# Editing a nanobody against the protocatechuate 4,5-dioxygenase beta chain

The starting design is a 123-residue nanobody that lies against helices of its target, the Burkholderiaceae protocatechuate 4,5-dioxygenase beta chain, and runs CDR3 along a neighbouring strand. All structures and binding effects here are model predictions, not experimental findings.

Target: MRPPVELHRLISAAMRSSDLAAQLRSNPDEVYVTWQVPEWQRELLSGDLWSAMEQIGVHPNLRFKFLALRGQLQLKSVSVAPFLDSLKARH

Starting nanobody: QVQLVESGGGLVQAGGSLRLSCAASGATSSLLVITWFRQAPGKEREFVAAVYSKSGRTTYLPSVKGRFTISRDNAKNTVYLQMSSLKPEDTAVYYCGGLPRSPVNPRIYELYWGQGTQVTVSS

Predicted complex (target, then binder):
């Protein structure tokens, strides 16, 4: 199975560019087209994002980052200890 | 309502081993995947390993594959991370995260996290 190179590049770029991340949150379909993400992946990405990433084969290292980039990840602290500050800072 | 408690961290020499535990309680039957992340001071959070609840499928960060093993004890609602051949670069706070099978809001995934457990590998 070919890895999703186009989508992986987009995710990595968006982690380093607040402008691209904002575009990805507000108009994801246009960003996917611009980055040449294949149509079958774009169709999946319009639905449930976690299921889409699994079917597309997104690298595990990027899955939670992609949820966060899309504004679809909410952190729930379940202890008295401080939670991951770097994750919160990127949103 | 899921609670996750990490334990098993500590100080260990390079080449050594540790086993981390993640005890889950509450609505644990709704979890799709349980995962380990780590964060070293001044570095980005990085994925380490995950195990899927139904299939038992596991995935790993490439740099730890072959050295770390994630496993699950369903009877105890506990997930383990067995770490072997530890290196100084494995030094970090290790967090256990749990992702529910279905989000309450279809546009929002709620990731539950514990407090973390410190792993320090001395050279």
């Amino acid at each position: 199975m070919r890895p999703p190179v186009e989508l992986h590049r987009l995710i990595s770029a968006a982690m380093r560019s607040s402008d691209l991340a904002a575009q990805l949150r507000s108009n994801p379909d246009e960003v996917y087209v611009t980055w040449q993400v294949p149509e079958w992946q774009r169709e999946l990405l319009s639905g449930d994002l976690w299921s889409a990433m699994e079917q597309i084969g997104v690298h595990p290292n990027l899955r939670f980052k992609f949820l966060a980039l899309r504004g679809q990840l909410q952190l729930k602290s379940v202890s008295v200890a401080p939670f991951l500050d770097s994750l919160k800072a990127r949103h | 309502q899921v609670q996750l408690v990490e334990s098993g961290g500590g100080l260990v020499q390079a080449g050594g081993s540790l086993r981390l535990s993640c005890a889950a309680s509450g609505a644990t039957s709704s979890l799709l995947v349980i995962t380990w992340f780590r964060q070293a001071p001044g570095k980005e959070r990085e994925f380490v390993a995950a195990v899927y609840s139904k299939s038992g499928r596991t995935t790993y960060l490439p740099s730890v594959k072959g050295r770390f093993t994630i496993s699950r004890d369903n009877a105890k609602n506990t997930v383990y991370l067995q770490m072997s051949s530890l290196k100084p670069e494995d030094t970090a706070v290790y967090y256990c995260g749990g992702l529910p099978r279905s989000p309450v809001n279809p546009r929002i995934y709620e990731l539950y996290w514990g407090q973390g457990t410190q792993v320090t590998v001395s050279s």

Numbering is sequential along each chain. The binder's Tyr109, Leu111 and Trp113 form backbone hydrogen bonds along the target's Gln72 to Val78. Its Val33, Thr35, Phe37 and Leu99 cover target Trp50 and Phe64, while CDR2 faces target Glu54 and Arg63. Each variant is compared with its parent, the best design so far.

## L32M and Y109R

Relative to the parent, L32M with Y109R is likely detrimental to binding. Binder Leu32 has no steady contact, but Tyr109 lies against target Trp50, Leu67 and Gln72 and hydrogen-bonds to Asp48. Arginine could pair with that aspartate but may fill the greasy site poorly. The variant cannot be placed reliably.

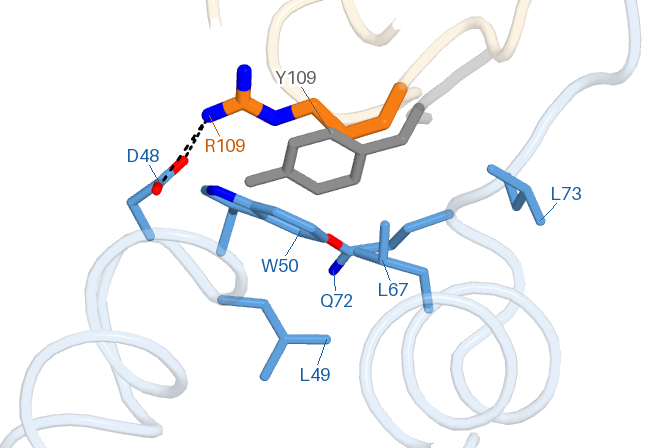
Y109R near target Asp48, Trp50 and Leu67, with the old side chain gray, the new one orange and target residues blue. These views use one predicted model apiece and draw its polar contacts as dashes; only those that persist from model to model count as bonds in the text.

## P106G and Y109L

Introduced together, P106G and Y109L are a large predicted setback, with no dependable pose. Leucine keeps position 109 hydrophobic but lacks the ring and hydroxyl. Binder Pro106 makes no steady contact, though glycine could loosen CDR3.

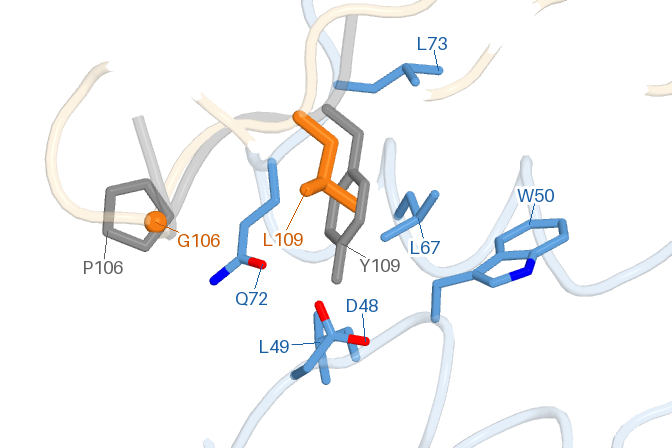
Y109L and P106G, with target Asp48, Trp50 and Leu67.

## T35R, I108P and L111F

For T35R, I108P and L111F, predicted binding deteriorates sharply, and the docking becomes uncertain. Binder Thr35 and Leu111 both touch target Phe64, where larger side chains may not fit. Proline in place of Ile108, which rests on target Gln72 and Gln74, could distort the adjoining backbone pairing.

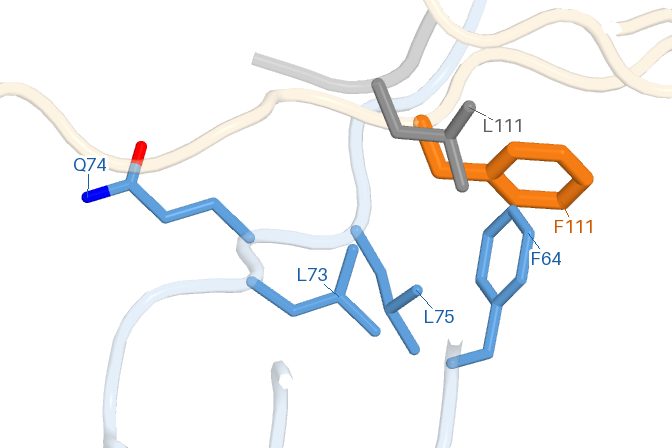
L111F, with target Phe64, Leu73 and Leu75.

## V33S, R101N and V104A

With V33S, R101N and V104A, the binder likely ranks alongside the parent. Serine touches target Trp50 as valine does, and binder positions 101 and 104 make no steady contact before or after. The parent stays.

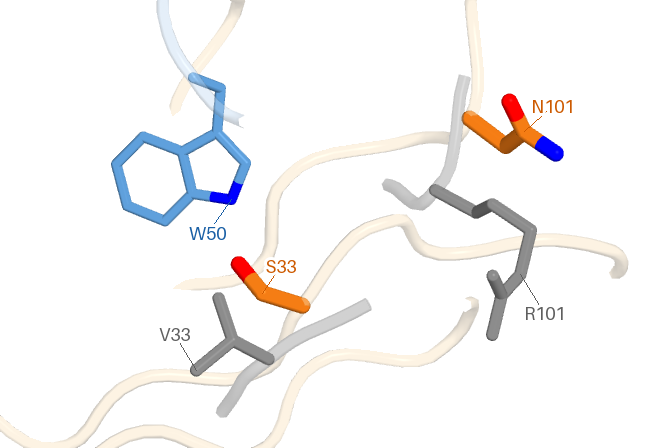
V33S and R101N, with target Trp50.

## L111Y and Y112F

L111Y with Y112F is likely harmful to binding, and no reliable pose emerges. Binder Leu111 nestles among target Phe64, Leu73 and Leu75, a hydrophobic site that may resent a larger, polar ring. Y112F, beside target Lys76, removes only a hydroxyl, but its effect is not isolated.

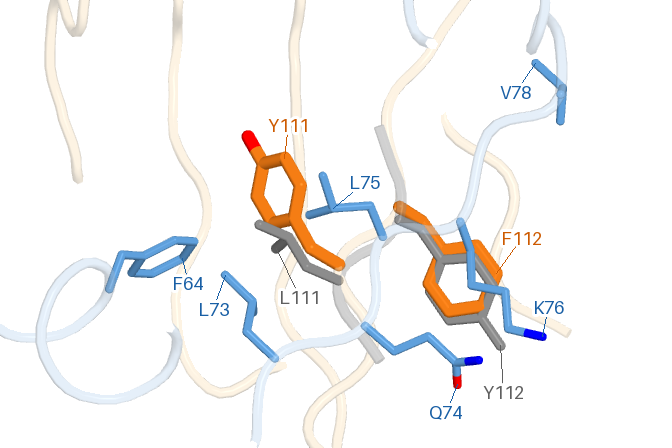
L111Y and Y112F, with target Phe64, Leu75 and Lys76.

## K54R and E110Y

In this binder, K54R and E110Y are a predicted setback. Binder position 54 remains out of steady contact. Tyr110 adds contact with target Gln74 but removes a negative charge beside Lys76, and binder Arg107 loses its backbone hydrogen bond to target Gln72. The extra packing may come at the loop's expense.

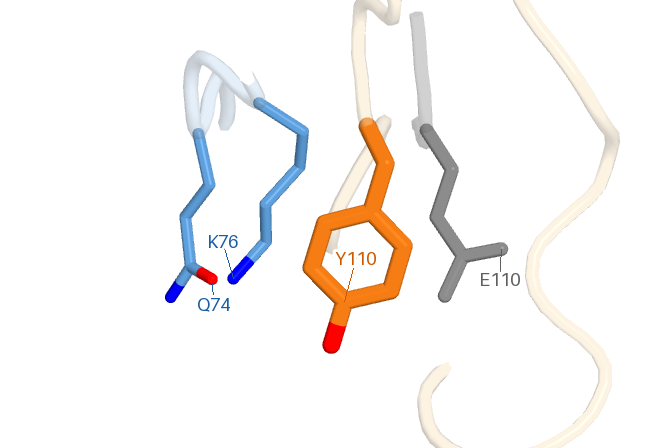
E110Y, with target Gln74 and Lys76.

## L99V, L111F and Y112E

For L99V, L111F and Y112E, modelled binding falls steeply, leaving no trustworthy pose. Valine shortens a binder side chain that spans target Trp50 and Phe64, while phenylalanine again enlarges position 111. Glu112 could complement target Lys76, but any such benefit fails to rescue the combination.

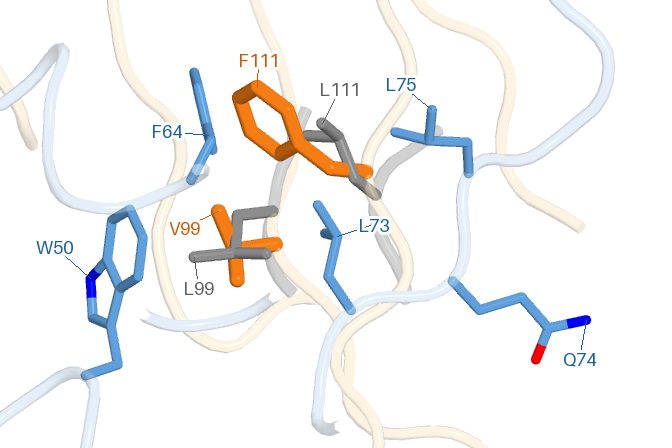
L111F and L99V, with target Trp50, Phe64 and Leu75.

## Y52E and S102D

With Y52E and S102D, the binder likely ranks above the parent. In CDR2, Tyr52 leans on target Trp50 and Glu54 and hydrogen-bonds to Arg63. Glutamate makes a salt bridge with that arginine, despite the like charge of Glu54 nearby. Binder Val33 also reaches target Phe64, and Phe47 and Thr59 reach target His59. Asp102 has no steady contact, so the bridge is a plausible but unproven cause. Both edits carry forward.

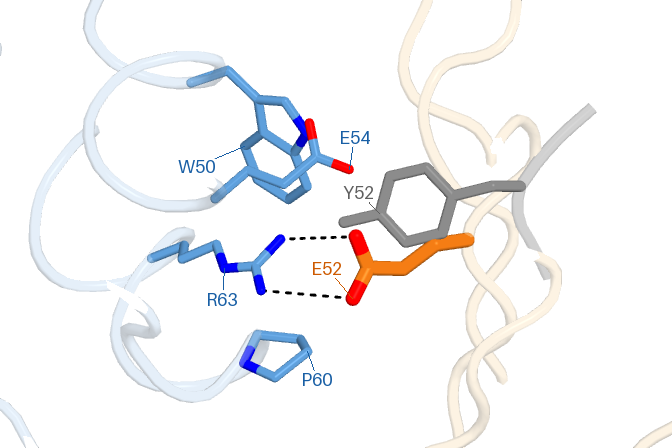
Y52E, with target Trp50, Glu54 and Arg63.

## V33S, R101H and E110H

V33S, R101H and E110H together are likely very detrimental to binding. Binder His110 gains a hydrogen bond to target Gln74, and His101 grazes Asp48. However, Ser33 lacks valine's contact with target Phe64, and the contacts with target His59 disappear. Serine was tolerated earlier, so any cost from it may depend on this parent.

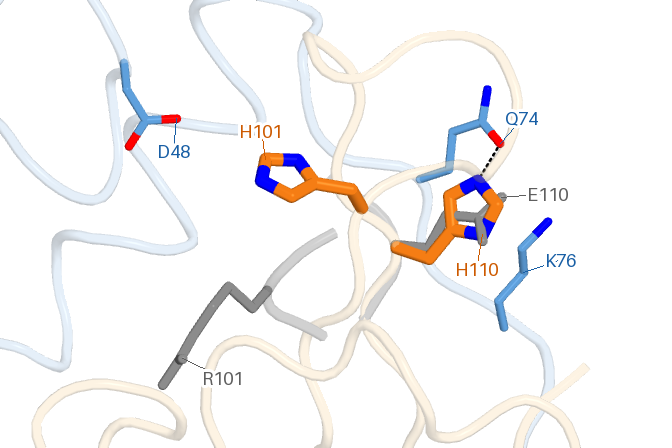
E110H and R101H, with target Asp48, Gln74 and Lys76.

## T35R, R107I and Y109W

Combined, T35R, R107I and Y109W are a major predicted setback, without a credible pose. Arginine again puts bulk and charge against target Phe64. Binder position 107 bonds to target Gln72 through backbone, which isoleucine could retain, but Trp109 lacks the hydroxyl suited to target Asp48.

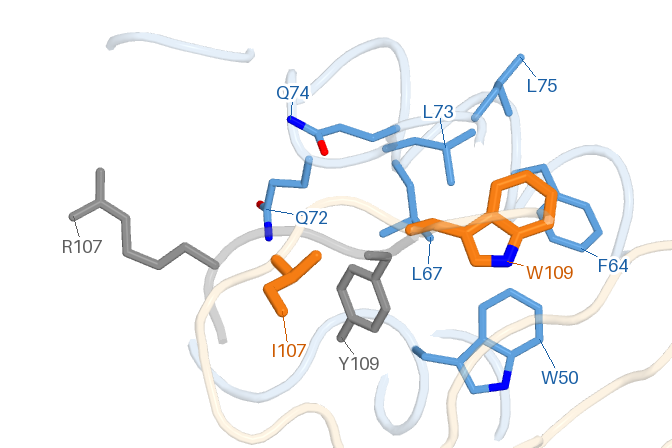
Y109W and R107I, with the variant laid onto the earlier design's pose near target Trp50, Leu67 and Gln72.

## T35F, R107N and L111W

For T35F, R107N and L111W, predicted binding deteriorates greatly. Binder Phe35 and Trp111 both reach target Phe64, but the pose shifts, and Val33 and Phe37 lose that ring. Position 111 loses its backbone pairing with target Lys76, and Asn107 only brushes Gln72. This looks like overcrowding.

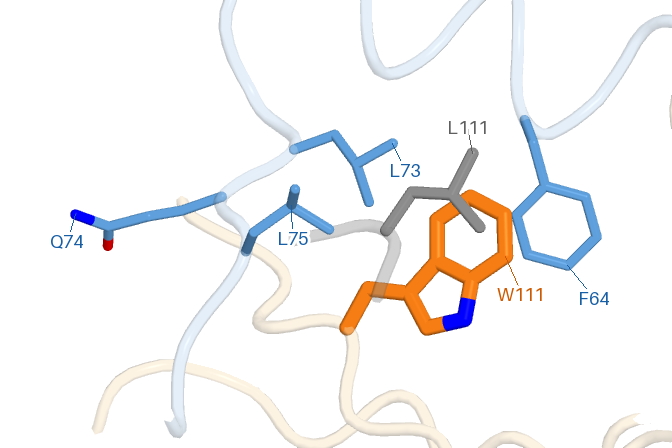
L111W, with target Phe64, Leu73 and Leu75.

## K54R, R101H and V104A

With K54R, R101H and V104A, the binder is expected to outrank the parent. Unlike the lysine it replaces, binder Arg54 forms a salt bridge with target Glu54. His101 and Ala104 make no steady contact, and Ile108 loses target Gln72. The bridge may help, though it was absent when K54R was tried before Y52E. All three edits carry forward.

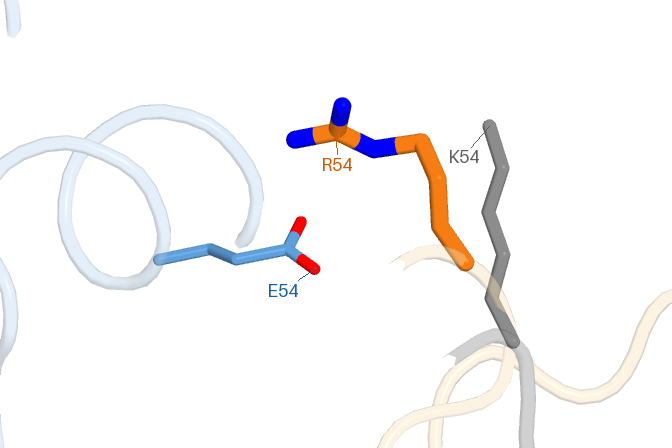
K54R, with target Glu54.

## E52Y, P100A and A104V

E52Y, P100A and A104V together are likely neutral for binding. Binder Tyr52 trades the salt bridge with target Arg63 for packing against Trp50 and Glu54 and a hydrogen bond to Trp50. Binder Arg57 pairs with target Glu54, while positions 100 and 104 have no steady contacts. Either residue seems workable at 52, and the parent stays.

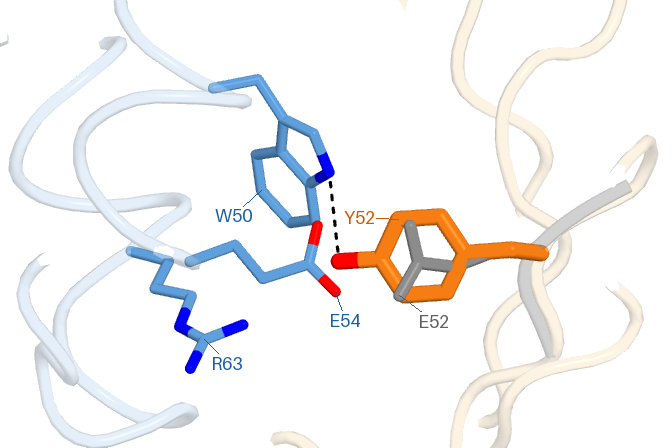
E52Y, with the old binder laid onto the new pose near target Trp50, Glu54 and Arg63.

## T59R, L99I and Y109W

Introduced into this binder, T59R, L99I and Y109W are a severe predicted setback, and the placement is unreliable. Arginine replaces a compact threonine against target His59 and Pro60, and isoleucine moves the branch point beside Trp50. Losing binder Tyr109 is again a suspect.

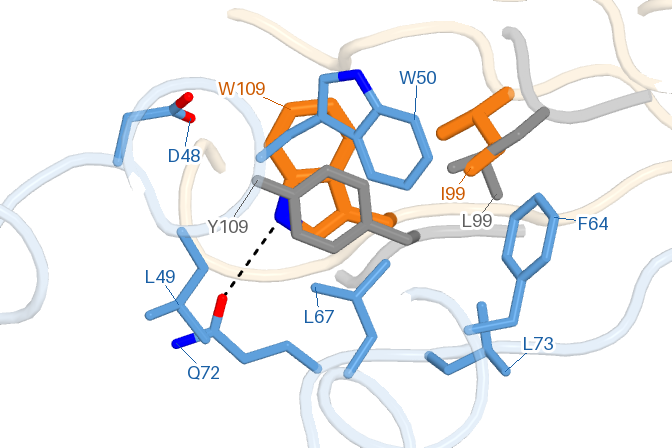
Y109W and L99I, with target Asp48, Trp50 and Leu67.

## I108Y and Y112E

For I108Y and Y112E, computed binding drops sharply. Binder Tyr108 touches target Gln74 just as isoleucine does. Glu112 keeps target Val78 but loses Lys76, forming no salt bridge, and the contacts with target His59 go too. A ring may suit the lysine's aliphatic stem better than an acid does.

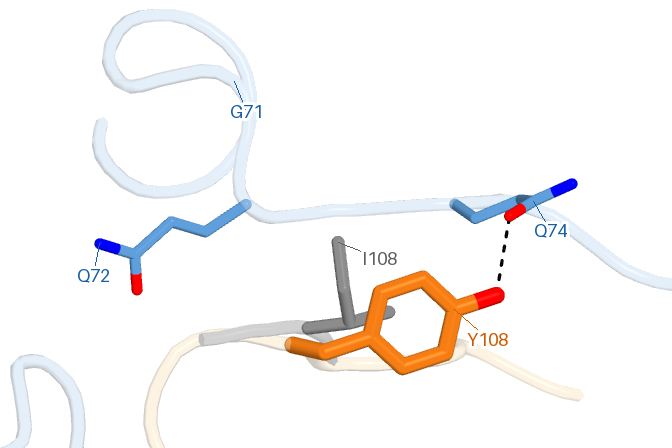
I108Y, with target Gln72 and Gln74.

## S30T, P100T and E110H

With S30T, P100T and E110H, the binder likely ranks above the parent. Neither threonine makes steady contact. Binder His110 keeps target Lys76 and hydrogen-bonds to Gln74. Binder His101 now bonds to target Asp48, Glu52 bonds to Trp50, and Leu99 reaches Leu67, although Arg54 loses its salt bridge. E110H also appeared in a much poorer variant, so context seems to matter. All three edits are kept.

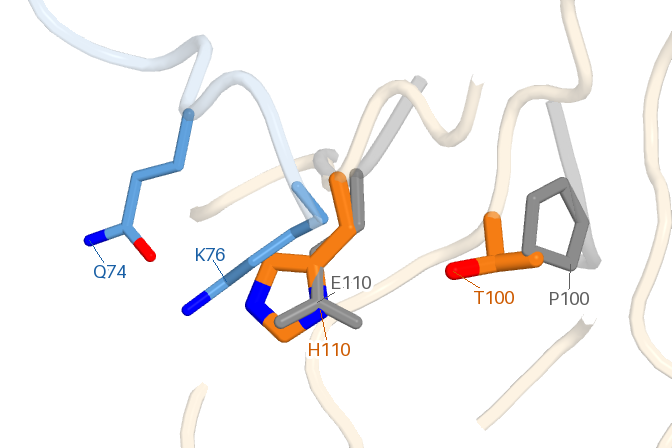
E110H and P100T, with target Gln74 and Lys76.

## The best design

This last variant is the best overall, predicted to bind far better than the start, with a confidently modelled interface. It carries S30T, Y52E, K54R, P100T, R101H, S102D, V104A and E110H.

Final nanobody: QVQLVESGGGLVQAGGSLRLSCAASGATSTLLVITWFRQAPGKEREFVAAVESRSGRTTYLPSVKGRFTISRDNAKNTVYLQMSSLKPEDTAVYYCGGLTHDPANPRIYHLYWGQGTQVTVSS

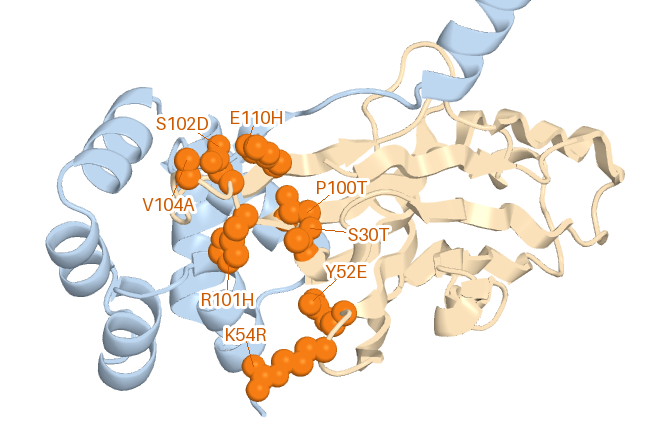
The final complex, with the target pale blue, the binder pale orange and side chains that differ from the start as orange spheres.

## What this target wants

The predictions favor a CDR3 that pairs backbone with the target from Gln72 to Lys76, anchored by binder Tyr109 and Leu111. Tyrosine offers a ring for target Trp50 and Leu67 and a hydroxyl for Asp48, while leucine fits between Phe64 and Leu75. Every variant replacing either fares worse, though always alongside other edits.

Around target Trp50 and Phe64, the models prefer the binder's modest Val33, Thr35 and Leu99, backed by framework Phe37. Binder Phe47 and Thr59 cover target Pro60, and Tyr112 rests on Lys76.

The predicted gains come with polar changes at the rim: binder Glu52, His101 and His110 end up hydrogen-bonded to target Trp50, Asp48 and Gln74, respectively. The salt bridges seen along the way do not persist and appear dispensable. The predictions argue against bulk at binder positions 35 and 111, an acid at 112, and anything that disturbs the backbone pairing.